User: What is the target?

Expert: It is IPK66_06805, a UPF0235 protein from Rhodospirillales, or possibly one domain of it.

User: The binder is a 73-residue minibinder, and these are the sequences.

Target: MPFTLAADGVRVYLRVTPRARRAGIDGLKDDPDGVRFKVAVTAAAEDGKANAAVLALLAREWHLAKSDLAIIAGAGSRNKTIRIAGEGPDVLAALIHWSTARGLLGGLQDKRDG

Starting binder: HELSPEERERRRREERERIRNMIRTTRIMLRKVLERLERGGGHLSEEEIEMLRMMERALRKVLRIAREELRNV

A model of the two together, with the target as the first chain:
Amino acid sequence: MPFTLAADGVRVYLRVTPRARRAGIDGLKDDPDGVRFKVAVTAAAEDGKANAAVLALLAREWHLAKSDLAIIAGAGSRNKTIRIAGEGPDVLAALIHWSTARGLLGGLQDKRDG
Amino acid sequence: HELSPEERERRRREERERIRNMIRTTRIMLRKVLERLERGGGHLSEEEIEMLRMMERALRKVLRIAREELRNV
Repeated sequence: MPFTLAADGVRVYLRVTPRARRAGIDGLKDDPDGVRFKVAVTAAAEDGKANAAVLALLAREWHLAKSDLAIIAGAGSRNKTIRIAGEGPDVLAALIHWSTARGLLGGLQDKRDG
Repeated sequence: HELSPEERERRRREERERIRNMIRTTRIMLRKVLERLERGGGHLSEEEIEMLRMMERALRKVLRIAREELRNV
């Protein structure tokens, strides 16, 4: 999953495309180090503008307070980590519900034993 | 005004199908979490068990919400 439970809330892993035609969460990307949400923003590639647009998009899409979101890694990178503050199981349920409603987590039924 | 009755009916059927798929996927995830808790026994740390229990609570909450949504479509 492109998100995990942590002591400080939920961590969300993104692959960001700045200067896109349209803003949105466009599915999942499989990277060697894990799965990421593909996120597009129309804002310029400048670190502060794209980062602000990413946080605003996620807050709107997931119905979260923007003050609960922070970039905790990859501020200058396309691969970003977001922290969502809050009760971990509640935040996690919101992300799972949002993702499964869009068919994004259906591939988990093919999980191997670990 | 914006949508015909037929269009509204089609959207409701599609929404019910999406919710049913969400429930099915979430139940599969919950089953795998419970299997890991059962089979993992002495190989899981206390932290790993806690994380799996929190995931279980989240998945059960998703199921409760989705089942209610299905009733209300």

Where do they meet?

Expert: The site centers on a helical stretch of the target that includes P89, D90, L92, A93, I96, H97, T100 and A101. Nearby are its N-terminal M1 and L5, and L105, L108 and Q109 toward the C-terminus. The binder meets this largely hydrophobic surface with two helices. All structures and outcomes here are computed, not measured.

User: Call the best binder so far the template, and compare each variant with it. What do R57F and K61P do?

Expert: Predicted affinity decreases sharply. In the template's second helix, R57 rests against the target's P89, while K61 lies on A93 and forms a salt bridge with D90. The variant has no reliable modeled pose. Proline removes the charge and tends to break helices, which makes it a suspect, but the two changes are not separated.

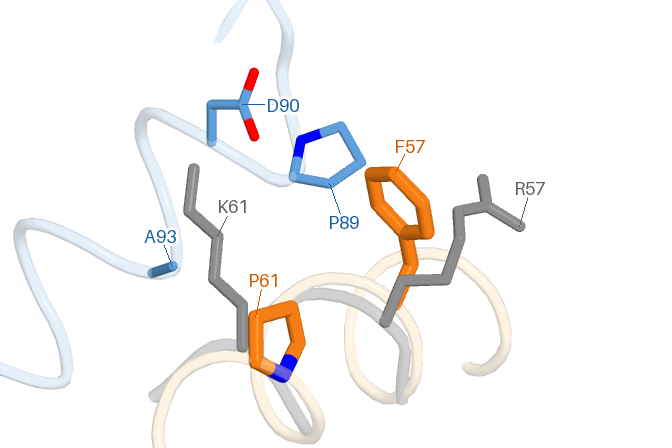
R57F and K61P are overlaid on the template's pose near target P89, D90 and A93, with old side chains gray, new ones orange and target residues blue. Only one of the repeated predictions is pictured each time, with dashes for its possible hydrogen bonds; the description keeps to bonds found in a majority of the models.

User: What about A58G, in the same helix?

Expert: The result is a large decrease in predicted affinity. The methyl group of A58 fits against the target's P89, L92 and A93, whereas glycine only grazes P89 and A93. Lost packing and a more flexible helix may both matter here, despite a new contact between binder T25 and target T100.

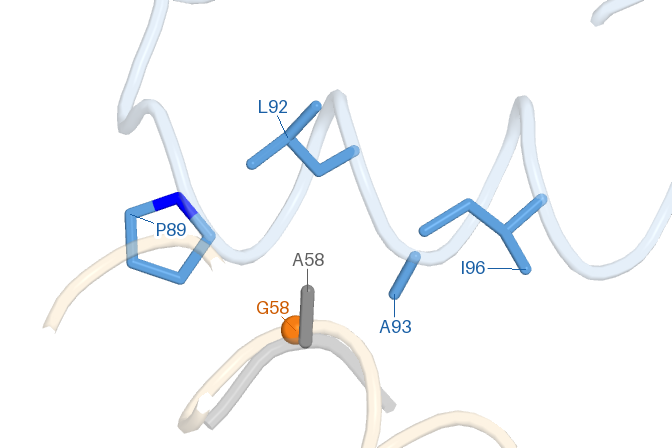
A58G is shown with target P89, L92, A93 and I96.

User: And M29W with K32S, in the first helix?

Expert: Predicted affinity decreases. M29 lies against the target's L105 and L108; tryptophan keeps L105 and reaches M1 and I96 in place of L108. K32 hydrogen-bonds to the backbone of target Q109, but the short serine makes no lasting contact. Either the bulky ring or the lost bond could be responsible.

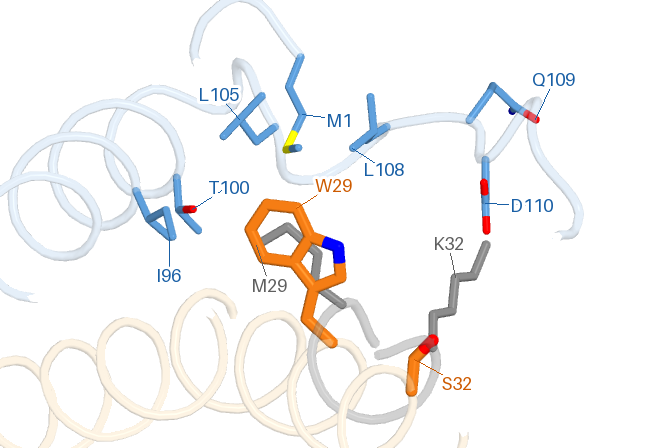
M29W and K32S are shown with target M1, I96, L105, L108 and Q109.

User: How do M29A and K32R compare with the template?

Expert: They decrease predicted affinity steeply. Alanine loses the target's L105 and only brushes L108. Arginine keeps the positive charge but not the bond to Q109. Both of the first helix's holds on this end of the site loosen together.

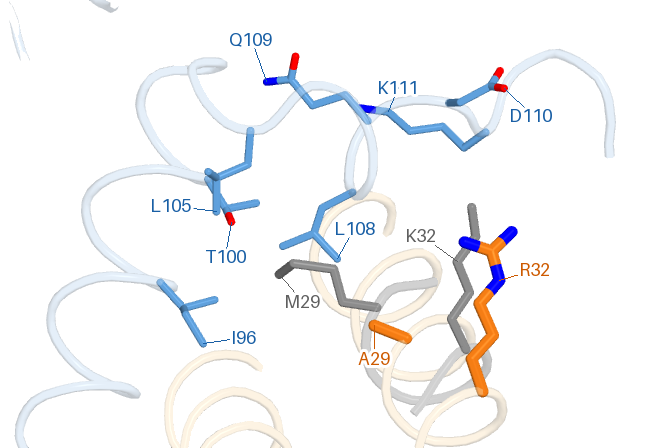
M29A and K32R are shown near target L105, L108 and Q109.

User: What happens with V62S?

Expert: Predicted affinity decreases greatly. V62, in the second helix, nestles against the target's A93, I96 and H97, and serine hardly reaches them. A small, polar side chain probably suits this mostly nonpolar patch poorly.

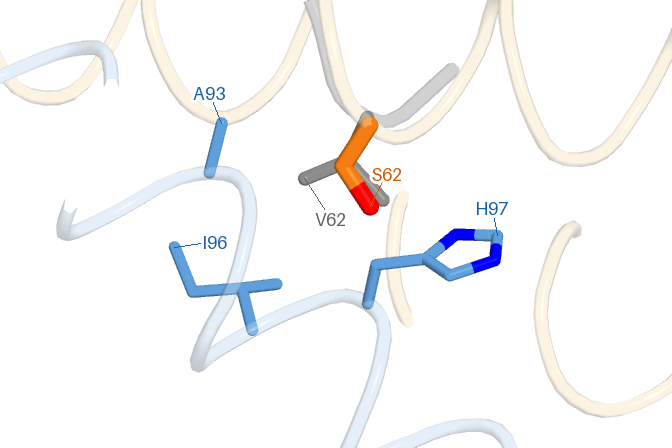
V62S is shown with target A93, I96 and H97.

User: And M54Q with E69Q?

Expert: Again there is a large decrease in predicted affinity. In the template, M54 covers the target's L5 and P89, and E69, farther along the second helix, hydrogen-bonds to H97. The variant yields no dependable pose, so contacts cannot show whether the added polarity or the lost charge matters more.

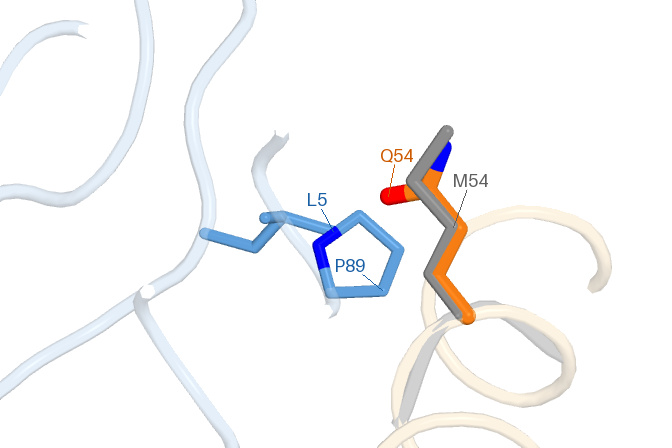
M54Q is overlaid on the template's pose beside target L5 and P89.

User: What does T26I do in the first helix?

Expert: Predicted affinity increases, and this variant becomes the template. Threonine only skims the target's T100, while isoleucine skims both T100 and I96. Binder M22 also loses its contact with target H97. These shifts explain little, though a nonpolar side chain plausibly suits the neighborhood of I96 better than a hydroxyl does.

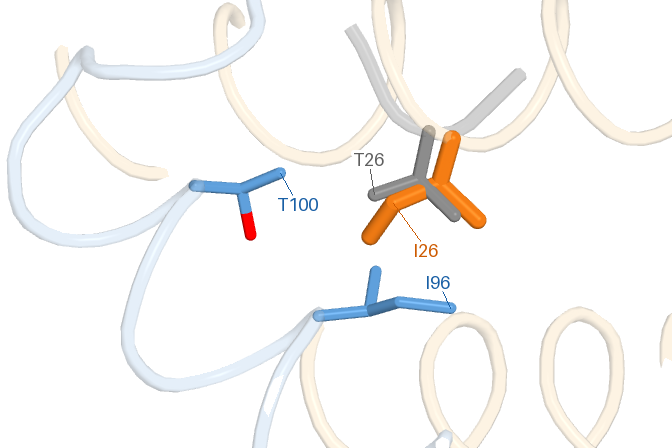
T26I is shown with target I96 and T100.

User: On that template, what about R36S and L59V?

Expert: Predicted affinity is essentially unchanged, so the template stays. Neither arginine nor serine at 36, in the first helix, holds a contact with the target. In the second, L59 presses on the target's I96, which the shorter valine just touches. Binder M29 also loses a contact with target M1. In this pairing, a modest trim at 59 seems tolerated.

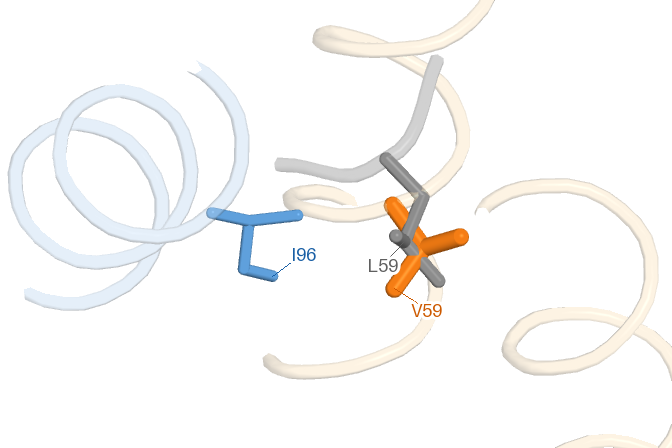
L59V is shown with target I96.

User: And M54Q with R57A?

Expert: This pair decreases predicted affinity. Glutamine lies against the target's L5 and P89 just as methionine does, but alanine at 57 gives up most of arginine's contact with P89. That hints at a role for arginine's long hydrocarbon stem, although glutamine's polarity could also contribute.

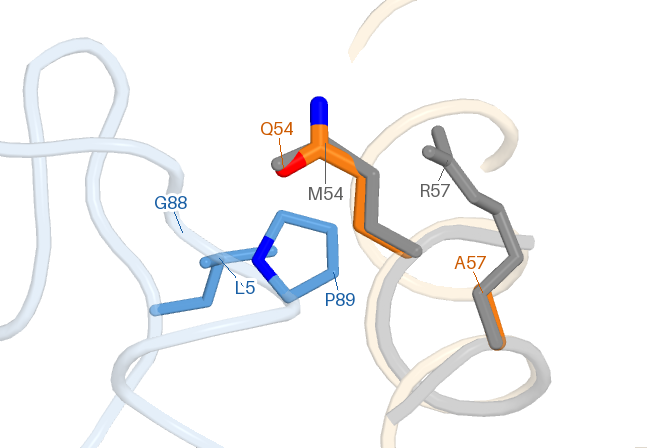
M54Q and R57A are shown with target L5, G88 and P89.

User: What do M51A and L59A do?

Expert: Predicted affinity decreases sharply. M51, early in the second helix, covers the target's L5 and A6, while alanine only grazes L5. A59 no longer reaches I96, and binder M55 loses target L92. Hydrophobic packing thins along the helix, and neither change can be singled out.

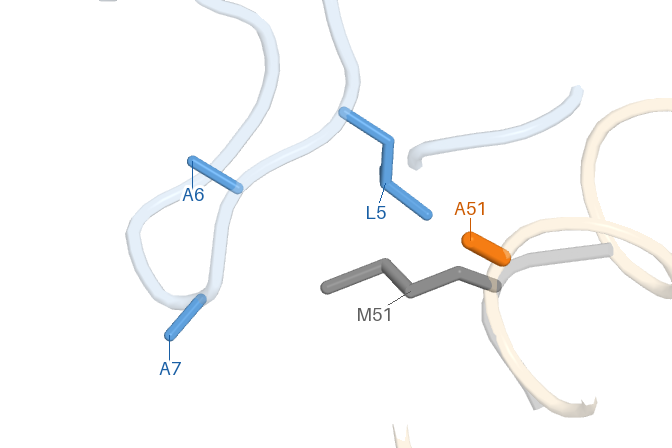
M51A is shown with target L5, A6 and A7.

User: How does V62A fare?

Expert: It decreases predicted affinity. Alanine keeps valine's contacts with the target's A93 and I96 but loses H97, which binder M22 and I65 now touch. In this template, the smaller side chain probably fills the space less well.

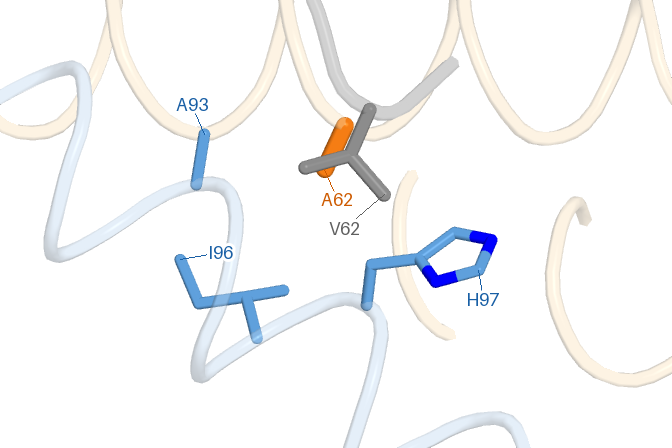
V62A is shown with target A93, I96 and H97.

User: What about M22Q with A58G?

Expert: Predicted affinity increases, and both changes enter the template. M22, in the first helix, simply rests on the target's T100 and A101. Glutamine keeps that packing and adds hydrogen bonds to T100 and the backbone of H97. G58 again only grazes P89 and A93. Since A58G alone is unfavorable in the starting binder, the new bonds are the likelier source of the gain, but no variant isolates M22Q.

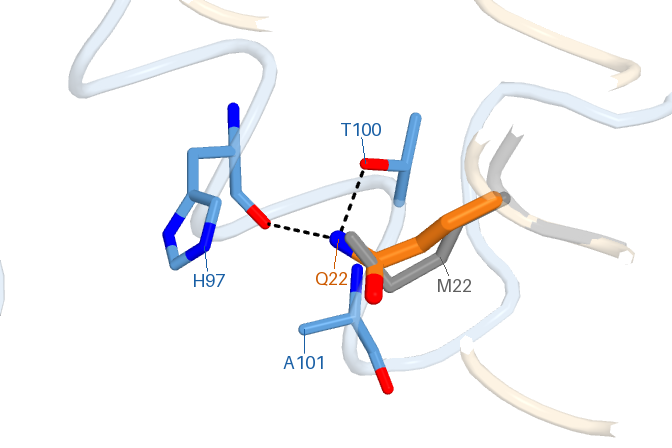
M22Q is shown with target H97, T100 and A101.

User: What follows from L59I and E69R?

Expert: A large decrease in predicted affinity follows. Isoleucine, branched close to the backbone, makes only slight contact with the target's I96 where leucine packs against it. Arginine still lies on H97 but lacks glutamate's hydrogen bond, although binder Q22 gains one to H97. Given the earlier tolerance of valine at 59, the charge reversal is the stronger suspect.

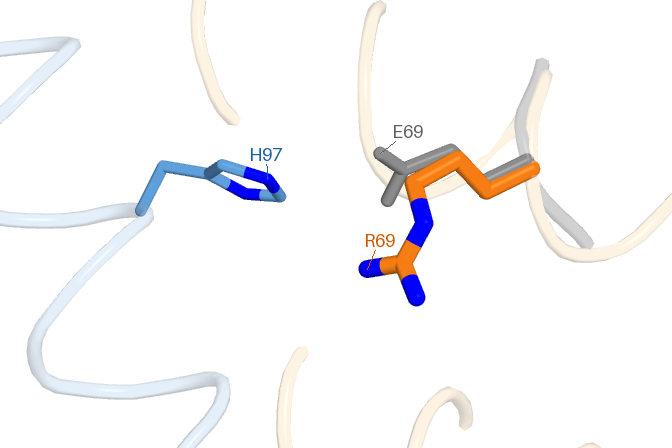
E69R is shown with target H97.

User: And M29E with L59E?

Expert: Predicted affinity decreases steeply. In this template, M29 touches the target's M1 and I96, and L59 also meets I96. The variant has no trustworthy pose. Burying carboxylates against nonpolar side chains is costly, which may explain the result.

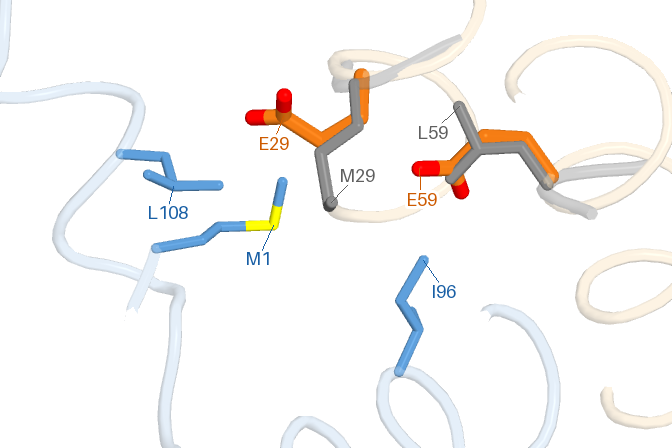
M29E and L59E are overlaid on the template's pose near target M1, I96 and L108.

User: What does K61Y do?

Expert: It greatly decreases predicted affinity. Lysine lays its stem on the target's A93 and pairs its charge with D90. Tyrosine cannot make that salt bridge, and no reliable pose emerges. As this is a lone change, it points to lysine's charge, its slim shape, or both.

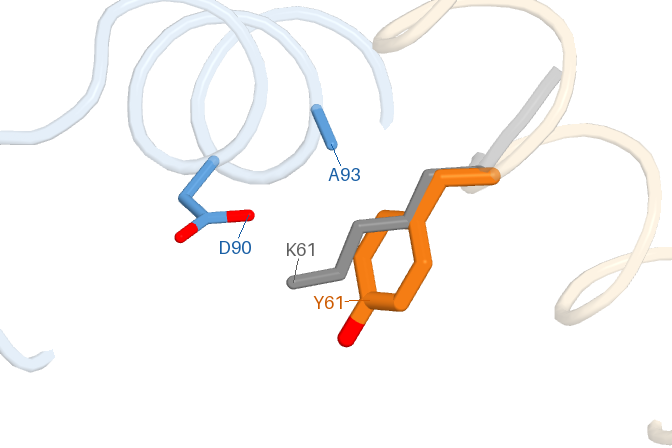
K61Y is overlaid on the template's pose beside target D90 and A93.

User: How about K32Q and M51A?

Expert: Predicted affinity decreases sharply. By this point K32 only brushes the target's Q109, and glutamine does the same. Alanine at 51, however, loses methionine's packing on L5 and A6. Both variants containing M51A fare badly, which implicates it, though each carries another change.

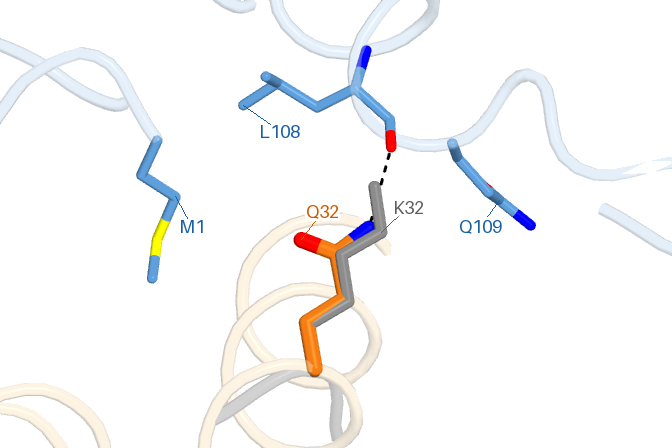
K32Q is shown near target M1, L108 and Q109, with the template overlaid on the variant's pose.

User: And M54Q together with V62A?

Expert: Here predicted affinity increases, and the variant becomes the template. Q54 keeps methionine's contacts with the target's L5 and P89, and A62 keeps valine's with A93, I96 and H97. Binder I26 now packs against target T100, while binder M29 loses I96 and E69 loses its packing on H97.

The contacts do not clearly explain the gain, and neither change can take the credit. V62A alone is unfavorable in the earlier template, where alanine misses H97. Perhaps G58 now lets the helix settle differently, so that a smaller side chain fits.

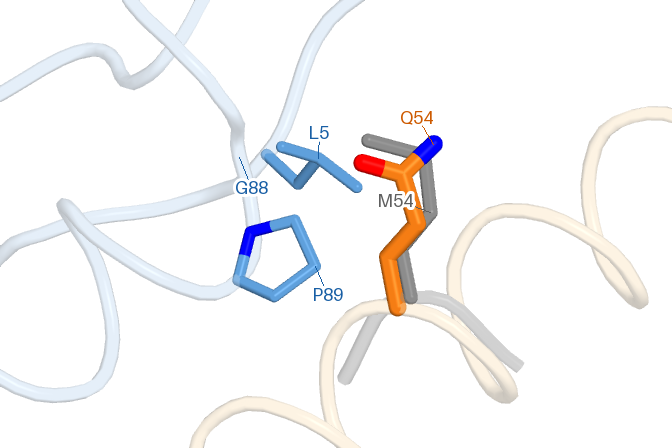
M54Q is shown with target L5, G88 and P89.

User: What happens with E69K?

Expert: Predicted affinity decreases greatly. E69 hydrogen-bonds to the target's H97, and the lysine variant has no dependable pose. Glutamate can accept a hydrogen bond from histidine, which lysine's charged amine cannot. Together with the glutamine and arginine variants, this suggests a preference for an acidic side chain.

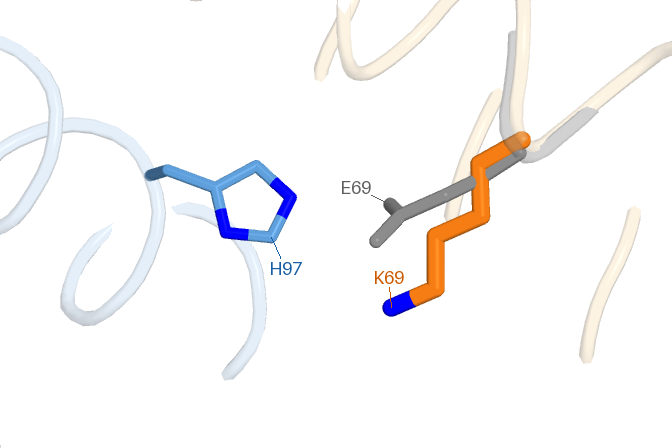
E69K is overlaid on the template's pose beside target H97.

User: Which design is best overall?

Expert: It is the template carrying M22Q, T26I, M54Q, A58G and V62A. Its predicted affinity is far higher than the starting binder's, and its interface is modeled with confidence.

Its sequence is: HELSPEERERRRREERERIRNQIRTIRIMLRKVLERLERGGGHLSEEEIEMLRQMERGLRKALRIAREELRNV

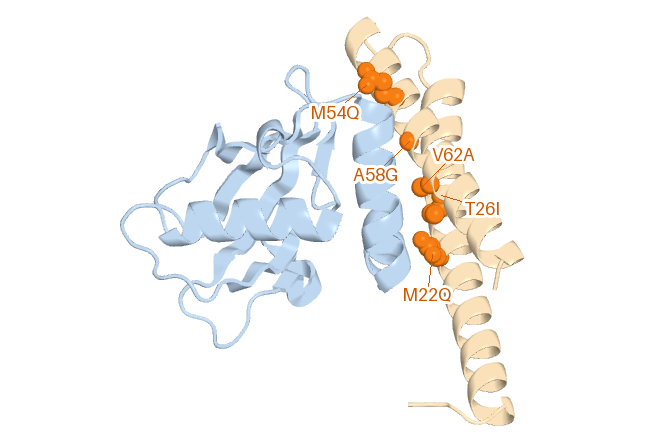
The whole final complex is shown with the target pale blue, the binder pale orange and side chains that differ from the start as orange spheres.

User: What does this target want from a binder?

Expert: The predictions favor a hydrophobic center with well-placed polar contacts around it. Binder I26 and L59 meet the target's I96, while methionines at 29, 51 and 55 cover L105, L5 and L92, with 29 and 55 also reaching M1. Variants that cut 29, 51 or 59 to alanine, or put glutamate at 29 and 59, are disfavored, though these changes all come in pairs.

Around that center, the predictions favor lysine at 61 for the target's D90, glutamate at 69 for H97, and probably glutamine at 22 for T100 and the H97 backbone. Long side chains at 54 and 57 cover P89. Tyrosine or proline at 61 and positive charge at 69 are best avoided.

Positions 58 and 62, facing the target's helix around A93, appear to suit small side chains without polar groups, and serine at 62 is disfavored. The best size seems to depend on context: G58 and A62 each decrease predicted affinity when introduced alone, yet both belong to the most favored design.